Reshaping a nanobody against a bacterial PTS EIIA type-4 domain-containing protein

The target, a bacterial PTS EIIA type-4 domain-containing protein: MVGVIVVTHCRLGEELIAAAKLVVGEELKQFQSVSIDPREGSEEIRNKIIAAIRRVEGRGGILILTDMYGGTPSNISLSFLEEKRIEVITGVNLPMLLKLATYQDNMDLESLAAFITDYGQRNINLASEVLKKRVEKK

The starting nanobody, numbered sequentially like the target: QVQLVESGGGLVQAGGSLRLSCAASGSTSRILVMGWYRQAPGKQRDFLAVITYSGITIYADSVKGRFTISRDNAKNTAYLQMNSLKVEDTAVYYCAAVPDGPRHPQYWGQGTQVTVSS

Modelled complex:
Amino acid sequence: MVGVIVVTHCRLGEELIAAAKLVVGEELKQFQSVSIDPREGSEEIRNKIIAAIRRVEGRGGILILTDMYGGTPSNISLSFLEEKRIEVITGVNLPMLLKLATYQDNMDLESLAAFITDYGQRNINLASEVLKKRVEKK
Amino acid sequence: QVQLVESGGGLVQAGGSLRLSCAASGSTSRILVMGWYRQAPGKQRDFLAVITYSGITIYADSVKGRFTISRDNAKNTAYLQMNSLKVEDTAVYYCAAVPDGPRHPQYWGQGTQVTVSS
């Protein structure tokens, strides 16, 4: 099973995981969050990520999701890419977490990372365009 | 269920090229991800490349720039173009695929031998 760590500014990751639990209707296996305060030093943040990596069993590898590319969570998480079987996806959204709950044990790390990236991107929609299609279906 | 058949393996000189194909059959749903792996004798199976239905790709560092994965969704077929082959690329090459649906495991082909001679 691939372990999942959500690393974000503030408690964004905690709240995303909480929302995913509500939608799935059960606990999420091998999910951890790391909340980062910009006032924390890089060593403090690194230690929090290391602790989360230890708490996640992650026999199939570790997938790290961050809130934005180039932010502090993303930059620190990227420093772990070479240490072990770790992949990093930026721009986390709720659809990604819902799909991870389903496919976390069905794919190896690289396949899961590619699929979740694709799925997350494809689940960003402009609502006015969706509504226009519904009205045009008469 | 899903059956994967690799082809295109064989003997090639170092510096040469090969193109592998993997045809998937038996799936009633689209195939979300297709990938290539290899295993040299006495070693673990190594990840090489994966491609999603929409074309997102990931490559292992060891083959980046030399290998290219692609797929034809109409044929449910993935390809691995291998250029600048080295003796250390000698292995059995395996295709993998994951169909859409939570009950589908990752499926594996039987493999095709690639031998790179110096």
């Amino acid at each position: 099973m691939v372990g999942v760590i959500v690393v974000t500014h503030c408690r964004l990751g905690e709240e995303l995981i909480a929302a995913a639990k509500l939608v799935v209707g059960e606990e999420l296996k091998q999910f951890q969050s790391v909340s980062i305060d910009p006032r924390e030093g890089s060593e403090e943040i690194r230690n929090k990520i290391i602790a989360a990596i230890r708490r996640v069993e992650g026999r199939g590898g570790i997938l790290i999701l961050t809130d934005m590319y180039g932010g502090t969570p993303s930059n620190i998480s990227l420093s772990f890419l070479e240490e072990k079987r770790i992949e990093v996806i930026t721009g986390v959204n709720l659809p990604m977490l819902l799909k991870l709950a389903t496919y976390q044990d069905n794919m190896d790390l690289e396949s899961l990372a590619a699929f979740i990236t694709d799925y997350g991107q494809r689940n960003i929609n402009l609502a006015s365009e969706v509504l226009k299609k519904r009205v045009e279906k008469k | 269920q899903v059956q994967l058949v690799e082809s295109g393996g064989g003997l090639v000189q170092a510096g040469g090229s090969l193109r592998l194909s993997c045809a998937a059959s038996g799936s009633t749903s689209r195939i979300l991800v297709m990938g290539w792996y290899r295993q040299a004798p006495g070693k673990q199976r190594d990840f090489l490349a994966v491609i999603t239905y929409s074309g997102i790709t990931i490559y292992a560092d060891s083959v980046k720039g030399r290998f290219t994965i692609s797929r034809d969704n109409a044929k449910n077929t993935a390809y691995l173009q291998m250029n600048s082959l080295k003796v250390e690329d000698t292995a059995v090459y395996y295709c993998a695929a994951v169909p859409d649906g939570p009950r589908h495991p990752q499926y594996w082909g039987q493999g095709t031998q690639v031998t790179v001679s110096s």

The structures here are computed rather than measured, so read every effect on binding as a prediction.

The first round makes the replacement H104P in the binder's CDR3, where His104 forms a backbone hydrogen bond to the target's Asn106. I'd call H104P a predicted winner for binding, and it becomes the reference, the design on which new replacements are made. Pro104 rests against the target's Tyr103, and the binder's framework Tyr37 gains a hydrogen bond to the target's Ser111, although other CDR3 hydrogen bonds are lost. Proline restricts the backbone, so it may steady the loop while offering the tyrosine ring a nonpolar surface.

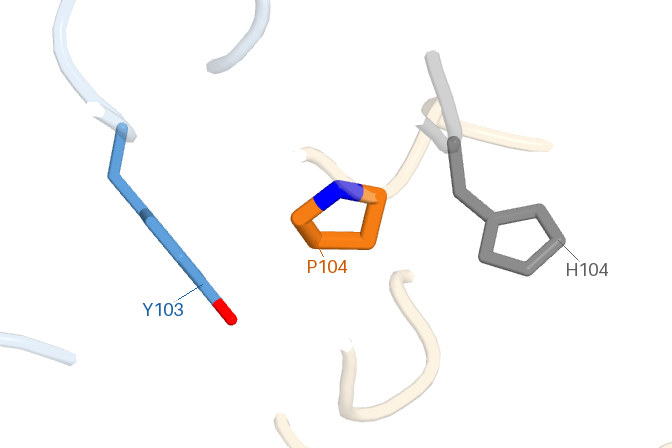
H104P beside the target's Tyr103, with the old side chain gray, the new one orange and target residues blue. Here and below, any dashes link polar atoms that lie close in one sampled model; the text follows the consensus of the predictions, so the two can differ.

Next the binder is altered by T52I in CDR2 and P102Q and Q106P in CDR3. Thr52 touches the target's Ala114 and hydrogen-bonds to its Asp118, while the binder's Pro102 and Gln106 only graze the surface. The predicted grip is greatly loosened, and the reference stays. No reliable bound arrangement emerges. Isoleucine may be too bulky beside the aspartate, but moving a proline within CDR3 could be just as disruptive.

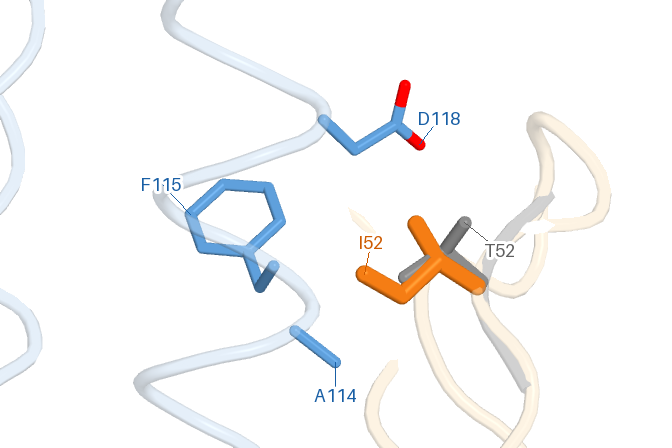
T52I, laid onto the reference pose, near the target's Ala114, Phe115 and Asp118.

The following round combines Y53R and I58T in CDR2 with D100T in CDR3. Ile58 lies against the target's Glu110, Ala113 and Ala114, while Tyr53 and Asp100 brush the target's Asp118 and Tyr103, respectively. This variant is predicted to bind far worse and is set aside. Its placement on the target is too uncertain to read contacts from, so the cause remains open.

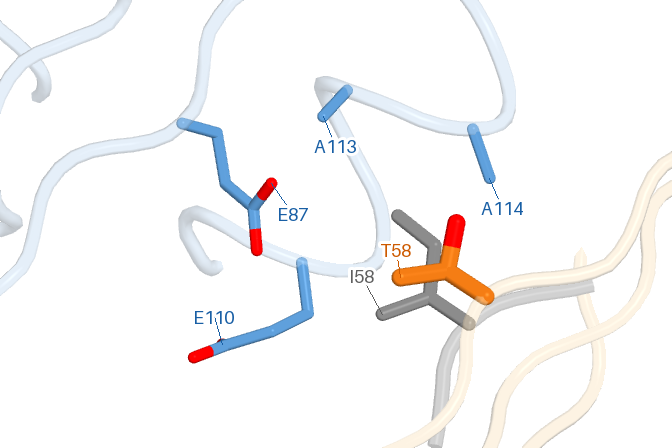
I58T among the target's Glu87, Glu110, Ala113 and Ala114.

Now L32V in CDR1 accompanies I58K in CDR2. Leu32 contacts the target's Tyr103 and Phe115, and Ile58 still lies on the target's Glu110 and the alanines nearby. I'd call the pair a winner for predicted binding, and both replacements enter the reference. Val32 keeps the Phe115 contact, Lys58 forms a salt bridge with the target's Glu87, and the binder's Asp100 regains a hydrogen bond to the target's Tyr103. A positive charge plausibly suits this acidic patch, though the valine may share the credit.

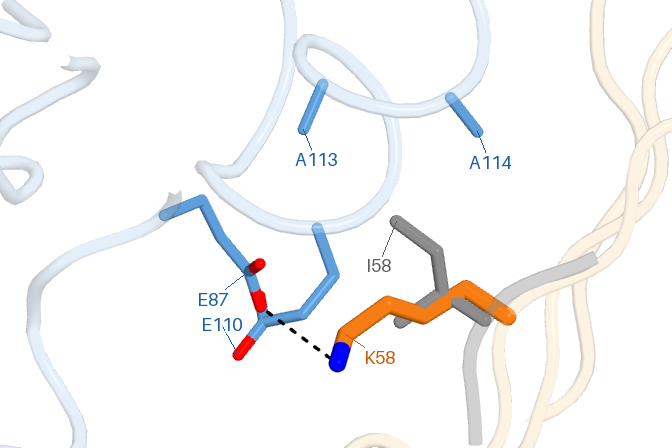
I58K with the target's Glu87, Glu110, Ala113 and Ala114.

The binder is then altered by S54L in CDR2 and R103W and P104L in CDR3. Ser54 hydrogen-bonds to the target's Asp118 through both side chain and backbone, while Arg103 and Pro104 lie against the target's Thr102 and Tyr103, respectively. The modeled grip is much weakened, and the reference is unchanged. The variant finds no dependable pose. Leucine beside a carboxylate, a bulky tryptophan and the loss of proline's stiffness are all possible causes.

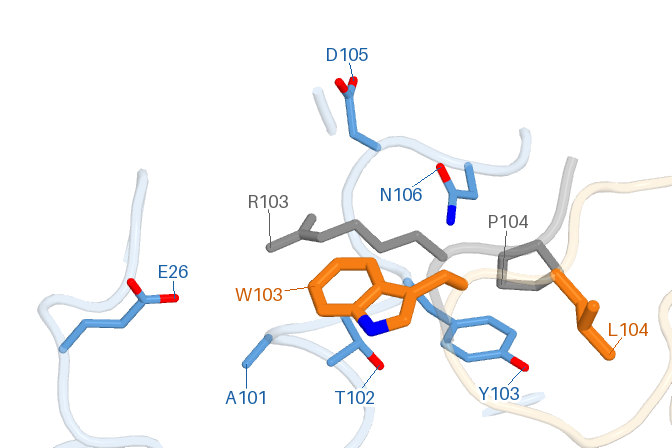
R103W and P104L near the target's Thr102, Tyr103 and Asn106.

Another round brings I56L in CDR2 together with D100M and P104G in CDR3. Ile56 covers the target's Thr117 and Asp118, while the binder's Asp100 and Pro104 both engage the target's Tyr103. The variant is expected to bind worse and is dropped. Leu56 keeps its helix contacts and also reaches the target's Ala114, but Met100 and Gly104 scarcely meet the target. The loss therefore seems to lie in CDR3, where glycine removes both a ring and a backbone constraint.

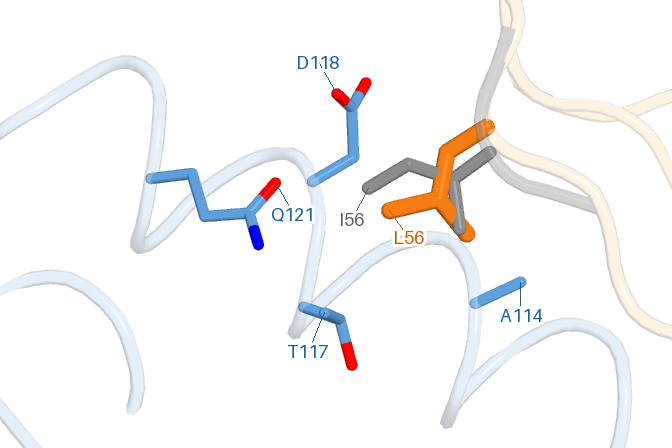
I56L against the target's Ala114, Thr117, Asp118 and Gln121.

Next come T52S in CDR2 and G101S and Q106M in CDR3. Thr52 contacts the target's Ala114 and Asp118, Gly101 makes a backbone hydrogen bond to the target's Tyr103, and Gln106 skims the target's loop around Met107. I'd call this set a predicted winner, and all three replacements join the reference. Ser52 and Ser101 preserve the hydrogen bonds of their predecessors, and the backbone of the binder's Tyr53 now bonds to Asp118. Met106 settles onto the target's Met107 and Asp108. Its flexible, nonpolar chain may fit there better than an amide, although this round cannot separate the contributions.

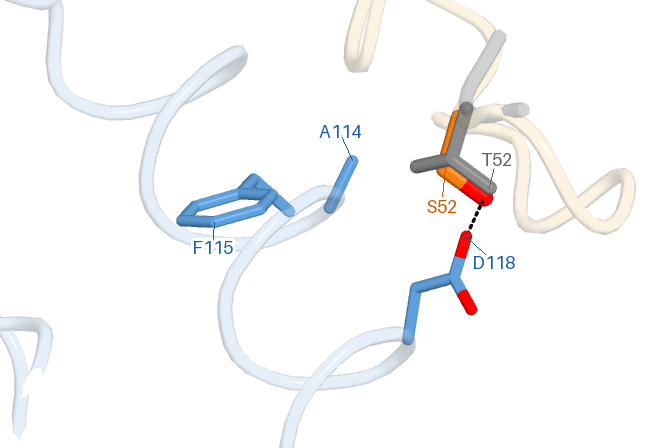
T52S next to the target's Ala114, Phe115 and Asp118.

The binder is now altered by I56W in CDR2 and R103S and M106K in CDR3. Ile56 spans the target's Ala114, Thr117 and Asp118, Arg103 engages the target's Thr102 and Asn106, and Met106 rests on the target's Met107 and Asp108. The computed grip is loosened a great deal, so the reference holds. Trp56 retains only Ala114, Ser103 has no lasting contact, and the binder's Ser52, Tyr53 and Asp100 lose their hydrogen bonds. Lys106 does form a salt bridge with Asp108, but a new charge pair apparently cannot offset so much lost fit.

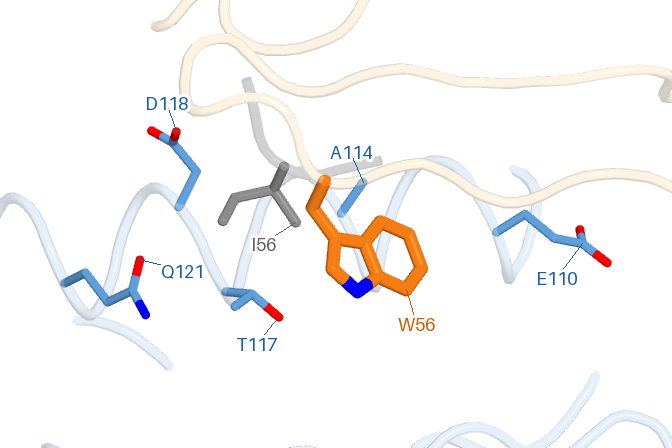
I56W near the target's Ala114, Thr117, Asp118 and Gln121.

The next replacements are S52A in CDR2 and D100E in CDR3, where the old side chains hydrogen-bond to the target's Asp118 and Tyr103, respectively. This variant is predicted to bind about as well, and the reference is kept. Both bonds disappear, but Ala52 nestles against the target's Ala114 and Asp118, and the binder's Pro102 gains a backbone bond to the target's Thr102. Neither lost bond looks essential, and small size may matter more than a hydroxyl at binder position 52.

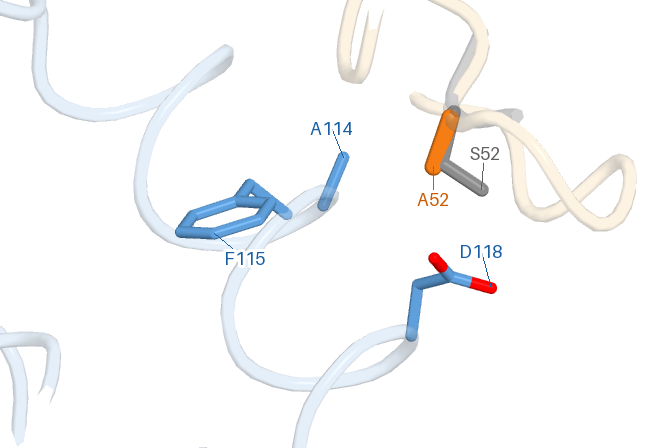
S52A beside the target's Ala114, Phe115 and Asp118.

A further round tries K58R in CDR2 with V98P and P104R in CDR3. Lys58 pairs with the target's Glu87, Val98 touches the target's Met107, and Pro104 leans on the target's Tyr103. I'd call the combination a loser for predicted binding, and it goes no further. Arg58 keeps the salt bridge, and Pro98 contacts the target's Met107 and Phe115, but Arg104 leaves Tyr103 and only grazes the target's Asn106. Losing Pro104 is a likely contributor, though the new proline could also distort the loop.

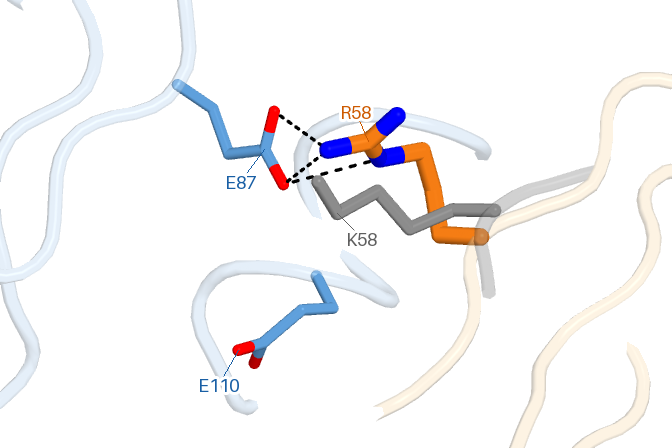
K58R with the target's Glu87 and Glu110.

The binder is next altered by V50F alone, at a CDR2 position that rests on the target's Ser111. Its predicted grip is severely loosened, and the valine stays. No credible complex is obtained. The valine sits close against a target helix, where there is probably no room for an aromatic ring.

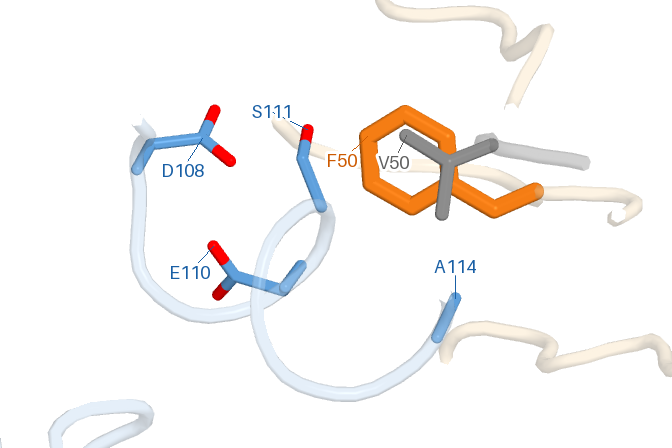
V50F among the target's Asp108, Glu110, Ser111 and Ala114.

Then R30P in CDR1 is combined with S54G and I56V in CDR2. Arg30 sits near the target's like-charged Arg122, Ser54 hydrogen-bonds to the target's Asp118, and Ile56 lies along the same helix. The variant is expected to bind about equally well and is not adopted. Pro30 makes no persistent contact, Gly54 keeps the backbone bond to Asp118, and Val56 preserves the isoleucine's contacts. Relief of charge repulsion may balance the lost hydrogen bonds from Ser54's hydroxyl and the binder's Tyr53 backbone, or each effect may simply be small.

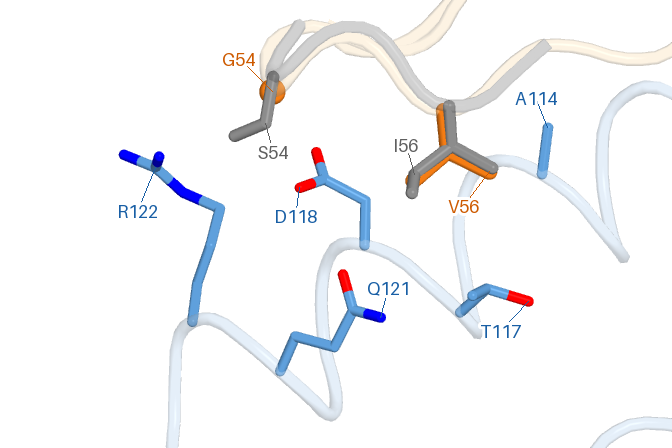
I56V and S54G along the target's Ala114, Thr117, Asp118, Gln121 and Arg122.

The following round makes P99I in CDR3, where Pro99 has only a glancing contact with the target's Tyr103. I'd call P99I a predicted loser, and the proline remains. Ile99 is just as peripheral. The binder's Asp100 gains a salt bridge with the target's Lys99, but the binder's Val33 and Arg103 slip off the target's Ser111 and Thr102, respectively. Pro99 probably helps by shaping the loop for its neighbors.

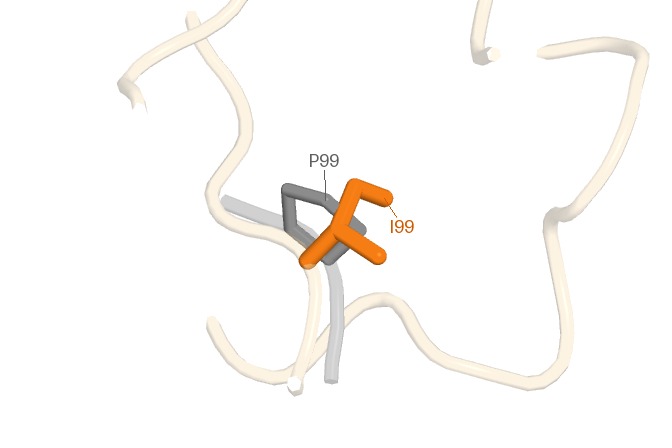
P99I, with no target residue close enough to be drawn.

Now the binder is altered by M106L in CDR3, where Met106 lies across the target's Met107 and Asp108. The modeled grip becomes far looser, and the methionine is retained. Leu106 merely brushes the target's Asn106, and the binder's Tyr53 loses its backbone bond to the target's Asp118. Being nonpolar is evidently not enough here, and methionine's longer, unbranched chain probably reaches a surface that leucine cannot.

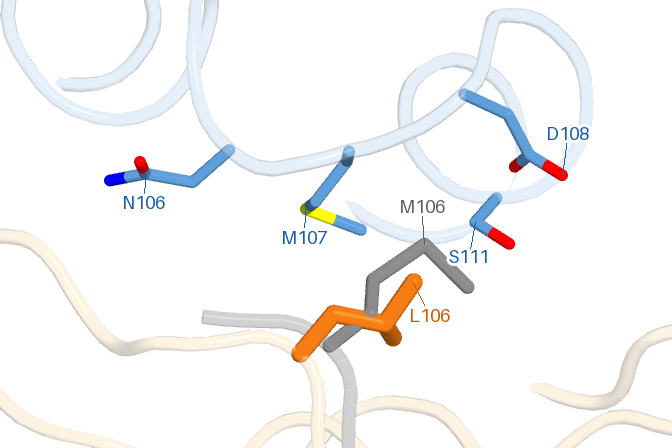
M106L near the target's Asn106, Met107, Asp108 and Ser111.

Next, V50N and S52R in CDR2 accompany V98G in CDR3. The old residues contact the target's Ser111, Asp118 and Met107, respectively. This variant is computed to bind far worse and is discarded. It has no trustworthy pose. Arginine could in principle pair with Asp118, but it may not fit a site that accepts serine and alanine, and replacing both valines removes nonpolar surface as well.

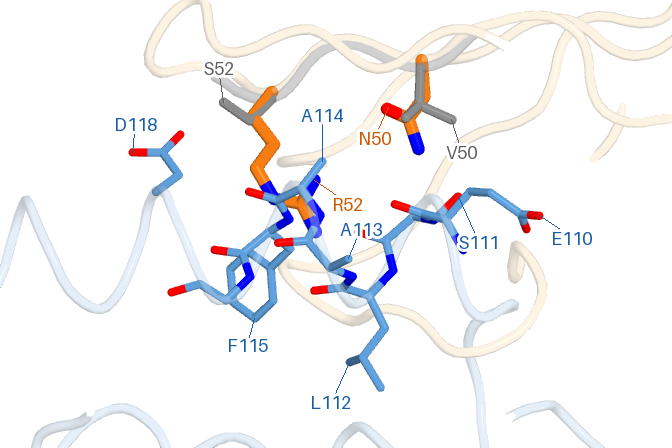
S52R and V50N, laid onto the reference pose, near the target's Glu110, Ser111, Ala114, Phe115 and Asp118.

Another round makes V33P in CDR1, where Val33 touches the target's Met107, Ser111 and Phe115. I'd call V33P a heavy loser for predicted binding, and the reference stands. Pro33 keeps only Met107, and new polar contacts from the binder's Asp100 and Pro104 do not make up the difference. Valine probably fills this largely nonpolar patch better, and proline may also strain the local backbone.

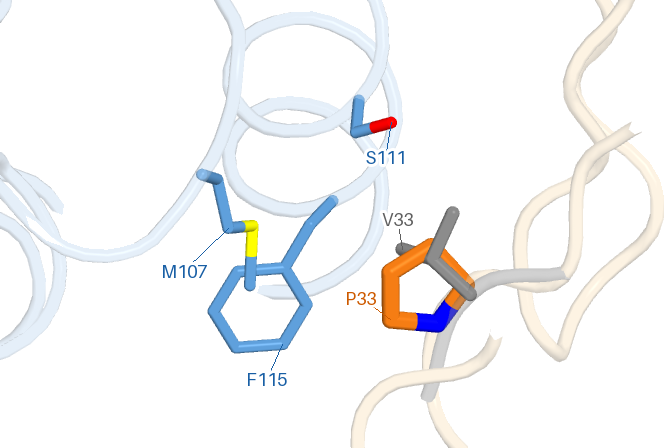
V33P facing the target's Met107, Ser111 and Phe115.

The binder is then altered by D100T and R103D in CDR3. Asp100 hydrogen-bonds to the target's Tyr103, while Arg103 lies on the target's Thr102 and makes a backbone bond to its Asn106. The predicted grip is sharply loosened, and neither replacement is kept. No convincing pose results. Reversing the arginine's charge near the target's Glu26 could be unfavorable, but the threonine, also part of an earlier poorly placed variant, cannot be cleared.

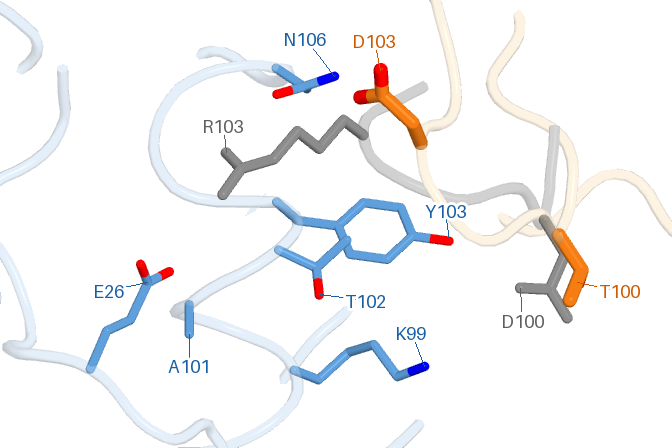
R103D and D100T near the target's Glu26, Lys99, Thr102, Tyr103 and Asn106.

The best design carries L32V, T52S, I58K, G101S, H104P and Q106M. It has a confidently modeled interface and is predicted to bind far better than the starting nanobody.

Its sequence: QVQLVESGGGLVQAGGSLRLSCAASGSTSRIVVMGWYRQAPGKQRDFLAVISYSGITKYADSVKGRFTISRDNAKNTAYLQMNSLKVEDTAVYYCAAVPDSPRPPMYWGQGTQVTVSS

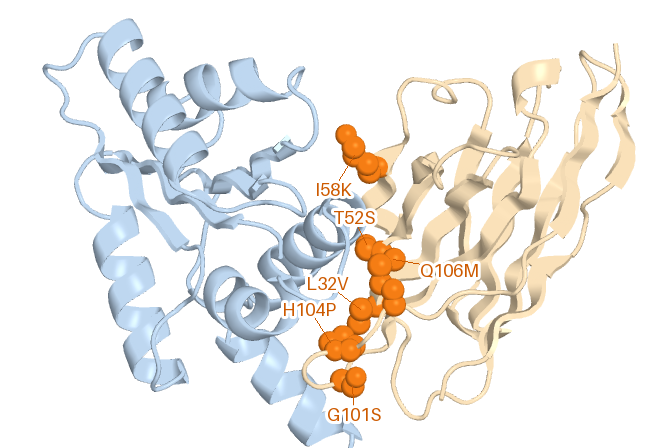
The final complex, with the target pale blue, the binder pale orange and side chains that differ from the start shown as orange spheres.

Against the target's helix from Glu110 to Asp118, the predictions favor compact side chains. Valines at binder positions 33, 50 and 98 cover the target's Met107, Ser111 and Phe115, with the binder's Val32 alongside, while framework Tyr37 and Phe47 meet the target's Asp108 and Glu110. The target's Asp118 receives hydrogen bonds from CDR2, where positions 52 and 54 seem to need small residues more than hydroxyls, and position 56 suits isoleucine or valine. Lysine at binder position 58 complements the target's Glu87.

In CDR3, the predictions favor prolines at 99 and 104 and methionine at 106, lying on the target's Met107 and Asp108. Arginine at binder position 103 also looks worth keeping, although it is only ever replaced in company. They disfavor an aromatic ring at binder position 50, proline at 33, leucine at 106 and, less certainly, bulky residues at 52, 54 and 56. An added salt bridge is not predicted to repay the loss of close fit.